User: How can a small helical binder grip a site that is part helix and part loop, with nonpolar side chains set among charged ones? The target is a bacterial DUF1844 domain-containing protein, possibly just one domain of it, and the binder is an 82-residue minibinder.

Target sequence: MEKTDFVELLHFLYILCWQALGKVPNPVSGKPEKNLQFAKRLIDILETLEVKTKGNLEEDEKTMLEDTLRDLRLNYVDEMSKEQSSDSSNNPESEQSQSKDEQGQTDNKNSDNS

Starting binder: GLSEEEKIEYAKYIAENHKNKAVRVMGLQAYYNLRGILELLEAVESDEDGELSPELRRELKRELRELFRRMFRNFIRFVRAN

Predicted complex (target, then binder):
């Protein structure tokens, strides 16, 4: 682990975001505490850091920040997709996203052995 | 068992070496949190002329030690489950 203050800041924000995505548990409770609104705010903070540090990062720091943002964005989109039920991706959904999700997806996805 | 420093080093080892990314993130989290708790314990211990009453110092140390133990236990539980 590199010991620069910037690297430690990145680690801190990365860990917090992973907690907010529900991918690692809260270390005190031992339970996942998903909060996608907070995860989005953390990603926005990291994006602001990328802008404000442009041209001032070591190569490894720049790569680490870029990789961090890419990883978090992909996981954020994936978690948002789960909450909105992916069945209705063709239209902007203005109805409540959970009404379809209660049925699950198509009944026909038993290929995994049910 | 392991001393606090040994537990912190184990968390670092997991963060650097485990094949599962979530477990590596959990290791990184444990490393920073447990180090931070140990640094706070040292700060509380060294605040003898500061603003903490002896009773408050004792209580803070007890709470920090409990927090350390709980976080390490939850970390190990996650490692064993994955």
């Amino acid at each position: 682990m590199e010991k620069t203050d910037f690297v430690e800041l990145l680690h801190f924000l990365y860990i917090l975001c992973w907690q907010a995505l529900g991918k690692v548990p809260n270390p005190v409770s031992g339970k996942p505490e998903k909060n996608l609104q907070f995860a989005k705010r953390l990603i926005d903070i990291l994006e602001t850091l990328e802008v404000k540090t442009k041209g001032n990062l070591e190569e490894d720091e720049k790569t680490m920040l870029e990789d961090t943002l890419r990883d978090l964005r992909l996981n954020y989109v994936d978690e948002m997709s789960k909450e909105q039920s992916s069945d209705s991706s063709n239209n902007p959904e203005s109805e409540q996203s959970q009404s379809k999700d209660e049925q699950g997806q198509t009944d026909n996805k038993n290929s995994d052995n049910s | 068992g392991l001393s606090e420093e040994e537990k912190i080093e184990y968390a670092k080892y997991i963060a650097e070496n485990h094949k599962n990314k979530a477990v590596r993130v959990m290791g990184l989290q444990a490393y920073y949190n447990l180090r931070g708790i140990l640094e706070l314990l040292e700060a509380v211990e060294s605040d003898e002329d500061g603003e903490l009453s002896p009773e408050l110092r004792r209580e803070l140390k007890r709470e920090l030690r409990e927090l350390f133990r709980r976080m390490f236990r939850n970390f190990i539980r996650f490692v064993r489950a994955n």

Expert: It has to cover the nonpolar surface while giving nearby polar groups suitable partners. At the start, binder helix 2 lies against the target's helical H11, Y14, I15 and W18, while helices 2 and 3 both meet the target loop around P25, P27 and V28. All structures and binding effects here are computed predictions, not experimental results. Each step is compared with the template, the leading design at that point.

User: What does E16K/A22L/Y32T do to the binder?

Expert: It is predicted to be strongly deleterious. In helix 2, A22 rests against target W18, whereas leucine only grazes target K23 and V24. Threonine loses Y32's contacts with target E8 and H11, including the hydrogen bond to H11, and binder Q29 loses its bond to target Q19. Position 16, in helix 1, stays off the interface. Either helix 2 substitution could be responsible.

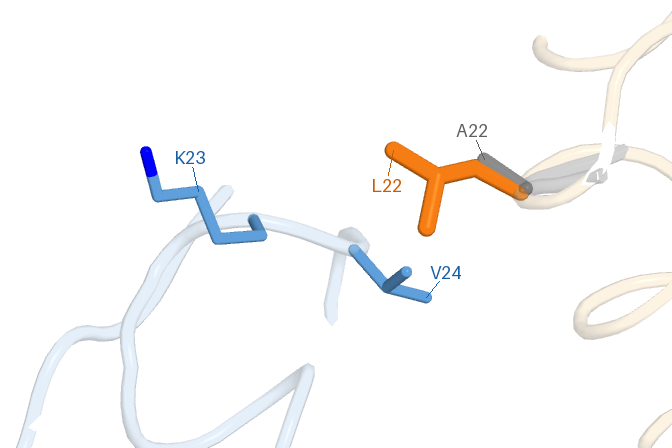
A22L near target K23 and V24, with the old binder overlaid on the new pose; old side chains are gray, new ones orange and target residues blue. Here and below, any dashes link polar atoms that lie close in one sampled model; the text counts only contacts that most of the models share.

User: And M26F, in helix 2?

Expert: That is predicted to be beneficial, and it enters the template. Methionine touches target P25, while phenylalanine spans V24, P25 and P27. Aromatic rings stack well against prolines, which probably suits this loop.

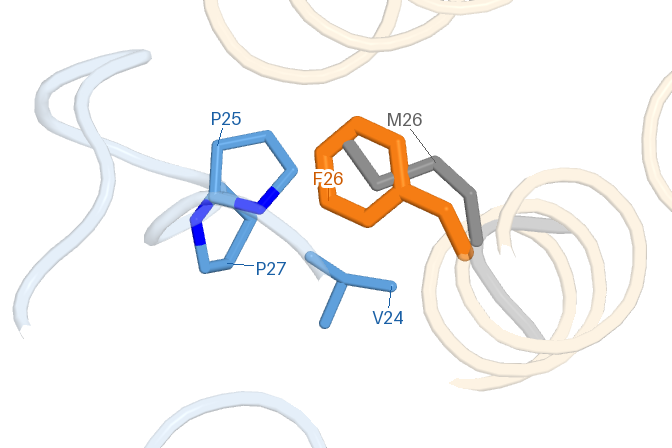
M26F with target V24, P25 and P27.

User: What about A11S/Q29N?

Expert: The prediction is beneficial, so both are carried forward. Position 11, in helix 1, makes no lasting target contact. In helix 2, the shorter N29 keeps target I15 but gives up P27 and the hydrogen bond to Q19. Those losses don't explain the gain, and neither substitution can be credited alone.

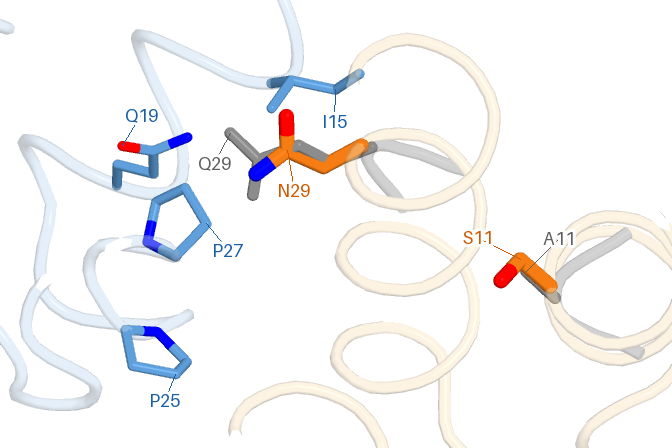
Q29N/A11S with target I15, Q19, P25 and P27.

User: How does A22P/R70I fare?

Expert: It is predicted to be strongly deleterious. In the template, A22 meets target W18, and R70, in helix 3, lies against target V28. The variant cannot be placed reliably, so its contacts are unknown and this step cannot apportion blame.

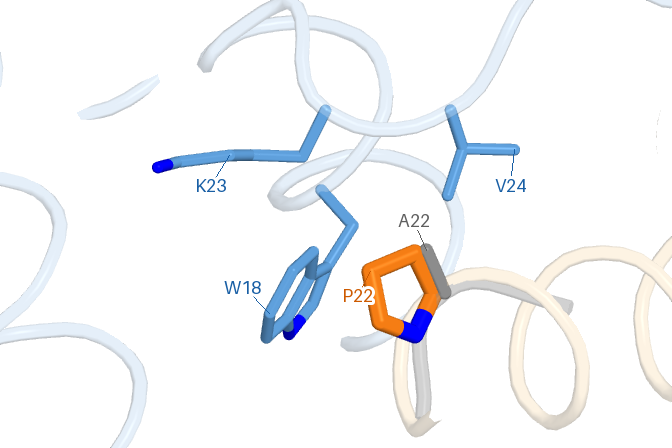
A22P with target W18, K23 and V24.

User: What happens with K21P, in helix 2?

Expert: The predicted effect is neutral, and the template stands. Proline keeps lysine's contact with target W18 but loses the salt bridge to target D71. In this template, that charge pair appears dispensable.

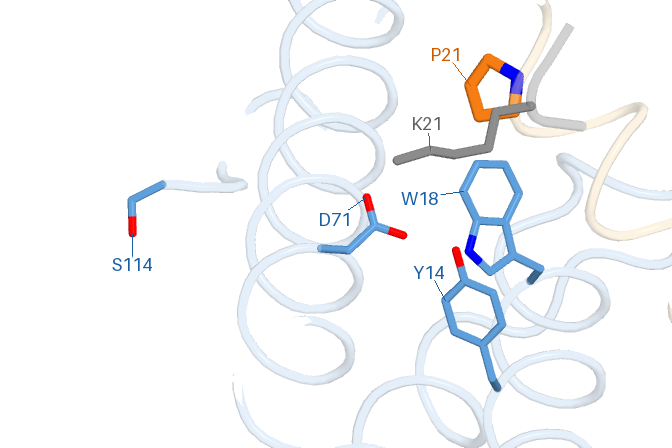
K21P with target Y14, W18 and D71.

User: And S11A/F26M/L56V?

Expert: This set is predicted to be deleterious. M26 touches target P25 and P27 but loses V24, although binder F78 picks up V24 and binder M71 gains target V28. Positions 11 and 56, in helices 1 and 3, stay off the interface. The result fits a preference for F26 without isolating it.

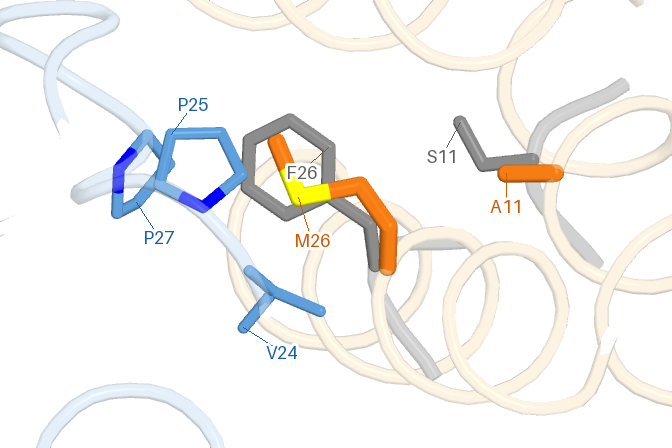
F26M/S11A with target V24, P25 and P27.

User: What does R70I do alone?

Expert: It is predicted to be strongly deleterious. R70's contact with target V28 gives way to a complex with no dependable arrangement. Arginine's long, flexible chain may cover that valine in a way that a short, branched side chain cannot. This substitution could account for the A22P/R70I result by itself.

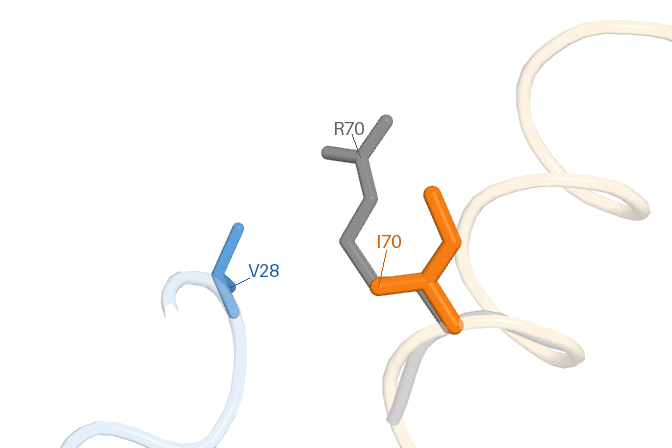
R70I near target V28, with the variant overlaid on the earlier pose.

User: How about K21Q/N33A?

Expert: A strongly deleterious effect is predicted. Q21 still lies against target W18, replacing the salt bridge with hydrogen bonds to target Y14 and D71. In helix 2, alanine loses N33's faint contact with target P27, while binder M71 gains target V28. These modest changes don't explain so large a drop.

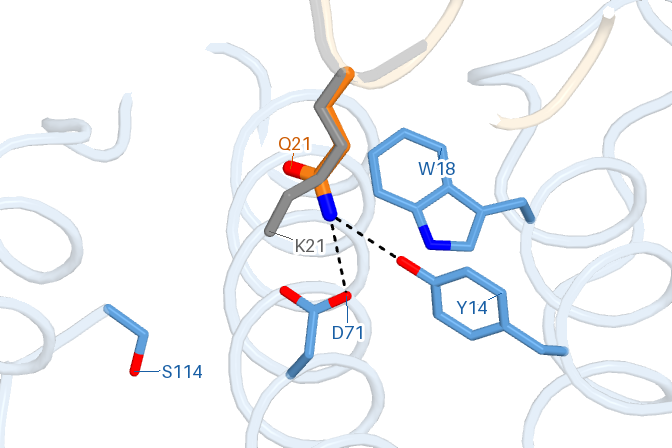
K21Q with target Y14, W18 and D71.

User: What comes of N29Y?

Expert: It is predicted to be strongly deleterious. N29 sits against target I15, and with tyrosine no trustworthy binding mode emerges. The ring may be too bulky for the space between the target's helix and loop.

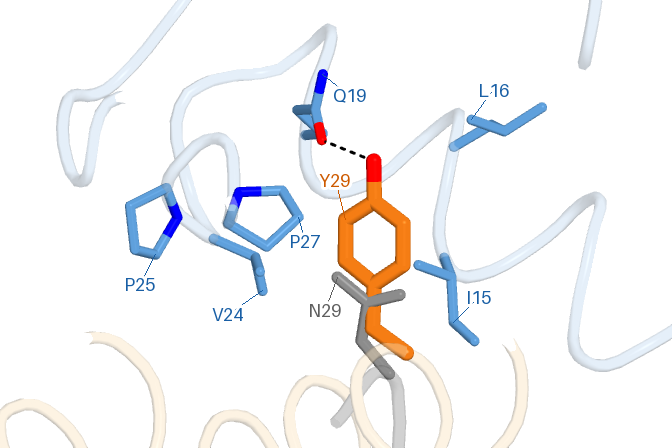
N29Y with target I15, Q19, P25 and P27.

User: And A22L/V25Q/L28I, all in helix 2?

Expert: Together they are predicted to be strongly deleterious, and the binder's placement becomes uncertain. In the template, A22 touches target W18, V25 nestles among target Y14, I15, W18 and V24, and L28 covers target H11 and I15. Burying a polar glutamine at 25 is a plausible cost, but the other substitutions may contribute.

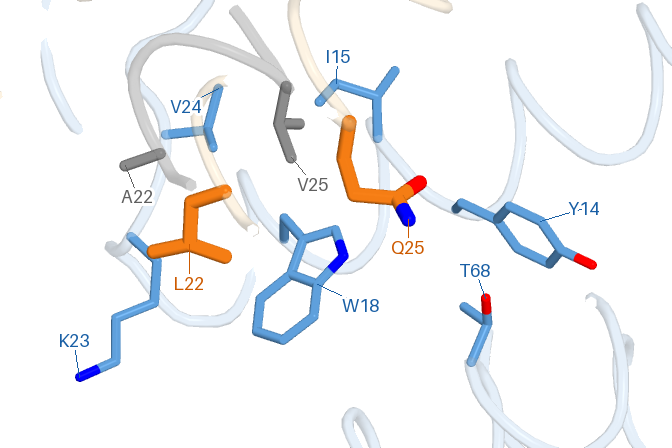
V25Q/A22L with target Y14, I15, W18 and V24.

User: What is the effect of A22W/F26W/L28T?

Expert: The prediction is strongly deleterious, with no reliable docking. Two tryptophans might crowd the area around target W18 and the loop's prolines, while threonine offers less nonpolar surface than leucine to target H11 and I15. These possibilities cannot be separated.

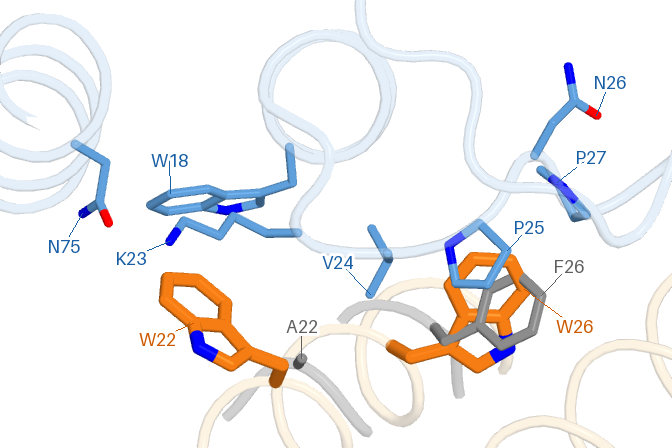
F26W/A22W with target W18, V24, P25 and P27.

User: How does N29D/L67I turn out?

Expert: It is predicted to be strongly deleterious. The template has N29 against target I15 and L67, in helix 3, against target V28, but the variant's position is unresolved. A charge beside I15 could be costly, as could extra branching near the backbone at 67.

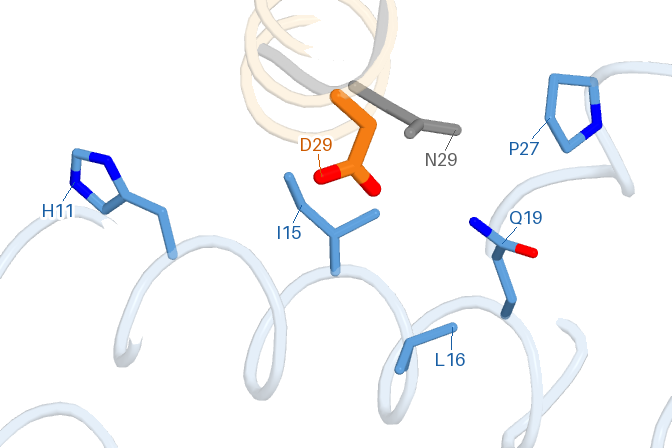
N29D near target I15, Q19 and P27, with the variant overlaid on the earlier pose.

User: What about K21Q by itself?

Expert: That is predicted to be neutral, leaving the template unchanged. Glutamine keeps the contact with target W18, and hydrogen bonds to target Y14 and D71 replace the salt bridge. The K21Q/N33A loss therefore points to N33A, alone or in combination.

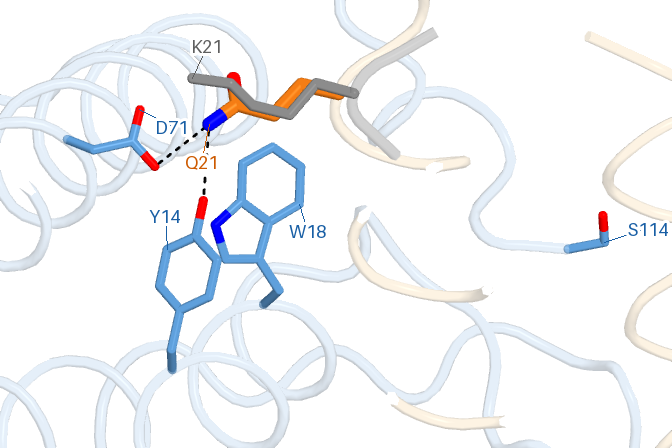
K21Q with target Y14, W18 and D71.

User: And F26L?

Expert: It is predicted to be strongly deleterious. Leucine retains target P25 but loses V24 and P27, though binder M71 gains target V28. Alongside the methionine comparison, this suggests that the loop favors a broad, flat ring over an aliphatic side chain.

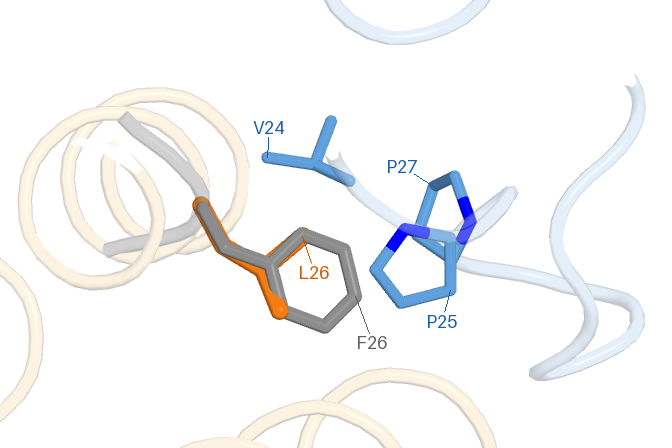
F26L with target V24, P25 and P27.

User: What does K12R/A22P/D47G do?

Expert: The trio is predicted to be beneficial and joins the template. P22 touches target W18 as alanine does, and binder K21 now nestles against target D71 as well as forming the salt bridge. Position 12, in helix 1, and position 47, in a loop, make no lasting target contact. Proline may steady the start of helix 2, but its share of the gain is unknown.

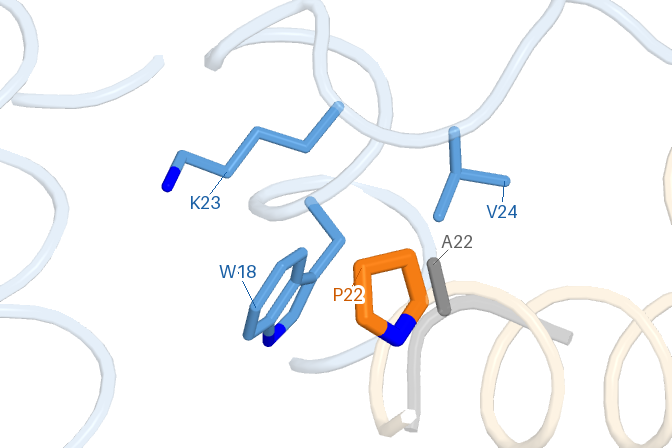
A22P with target W18, K23 and V24.

User: How about K21R/V25I/Y32I?

Expert: A deleterious effect is predicted. R21 keeps target W18 and the salt bridge but loses the snug fit against target D71, while I25 meets the same residues as valine. I32 only brushes target H11 and I15, losing tyrosine's hydrogen bond and its contact with target E8. Binder R35 also loses a salt bridge to E8. The changes around 32 seem the likeliest cause.

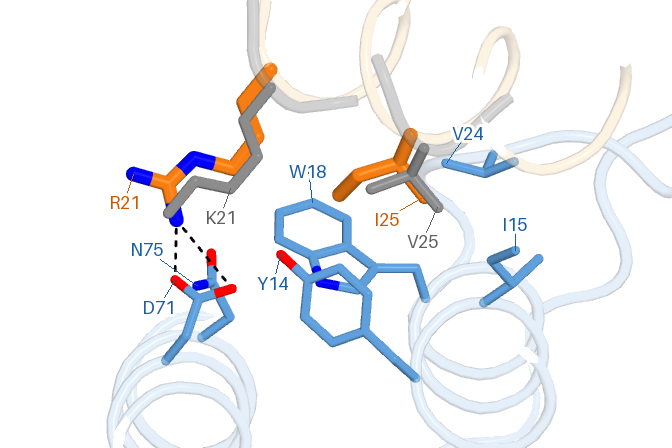
V25I/K21R with target Y14, I15, W18 and D71.

User: What does K21Q do in the current template?

Expert: Here it is predicted to be strongly deleterious. Glutamine again touches target W18 and hydrogen-bonds to target Y14 and D71, but lysine's salt bridge and close fit against D71 are lost, and the binder shifts. With K12R/A22P/D47G present, the arrangement may depend more on lysine. A substitution that is neutral in one background need not be in another.

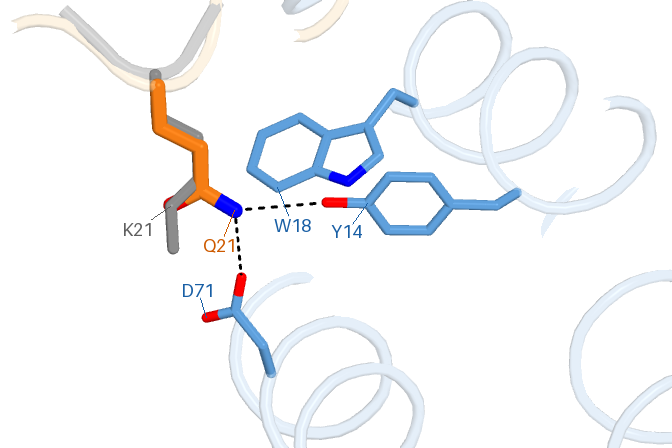
K21Q near target Y14, W18 and D71, with the old binder overlaid on the new pose.

User: And K21L/N74P?

Expert: The pair is predicted to be strongly deleterious. L21 touches target W18 and D71 but cannot form a salt bridge. In helix 3, P74 keeps target G30 but loses asparagine's hydrogen bonds to the backbone of target P27 and V28, and binder R70 comes away from V28. Proline may also distort the helix. Either substitution could do the damage.

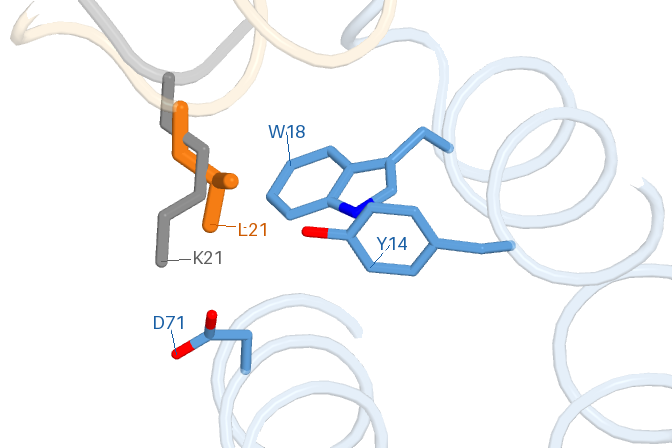
K21L with target Y14, W18 and D71.

User: What happens with R70Y?

Expert: It is predicted to be strongly deleterious, so the template stays. R70 lies along target V28, whereas the tyrosine variant has no credible placement. Since isoleucine fares similarly, arginine's flexibility, charge or both may matter, though the contacts don't show which.

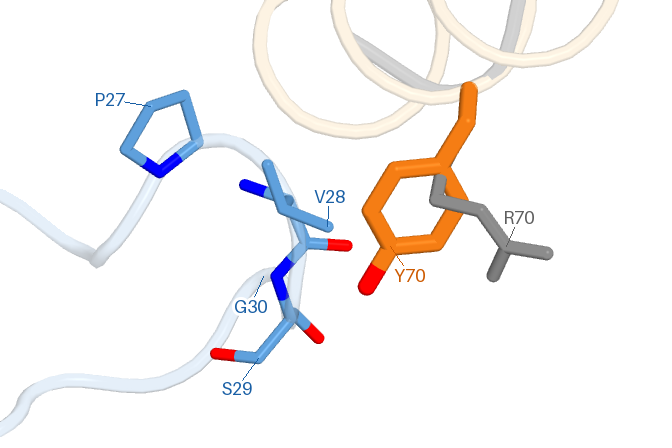
R70Y near target P27, V28, S29 and G30, with the variant overlaid on the earlier pose.

User: Which design comes out best overall?

Expert: The one carrying A11S/K12R/A22P/M26F/Q29N/D47G. It is predicted to be far better than the start, with a confidently modelled interface.

Final binder: GLSEEEKIEYSRYIAENHKNKPVRVFGLNAYYNLRGILELLEAVESGEDGELSPELRRELKRELRELFRRMFRNFIRFVRAN

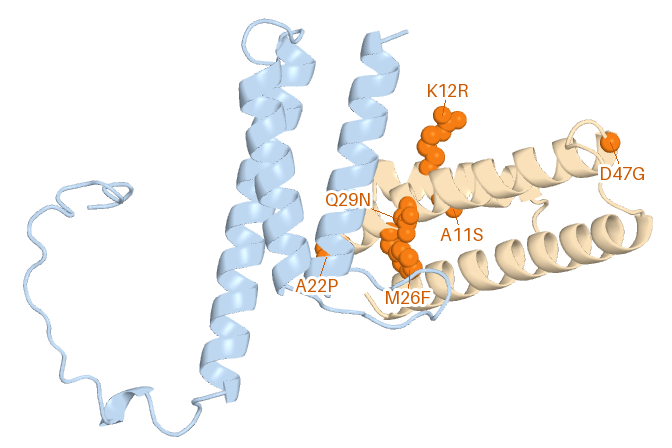
The final complex, with the target pale blue, the binder pale orange and side chains that differ from the start shown as orange spheres.

User: So what does this target want from a binder?

Expert: The predictions favor a compact nonpolar center with polar contacts at its edges. On the target's helical face, binder V25 and L28 cover the patch around I15, a small residue such as P22 meets W18, and the short, uncharged N29 borders I15. At the edges, binder K21 pairs with target D71, Y32 hydrogen-bonds to target H11, and R35 pairs with target E8. Much of this evidence comes from combined substitutions.

On the target loop, the clearest preferences are binder F26 across V24, P25 and P27, and binder R70 along V28. Binder L67, M71 and F78 add nonpolar cover, and N74 hydrogen-bonds to the loop's backbone.

The predictions argue against leucine at binder position 26, tyrosine at 29, isoleucine or tyrosine at 70, and glutamine at 21 in the final background. More tentatively, they disfavor bulk at 22, a polar residue at 25, a charge at 29, and replacing Y32, N33 or N74.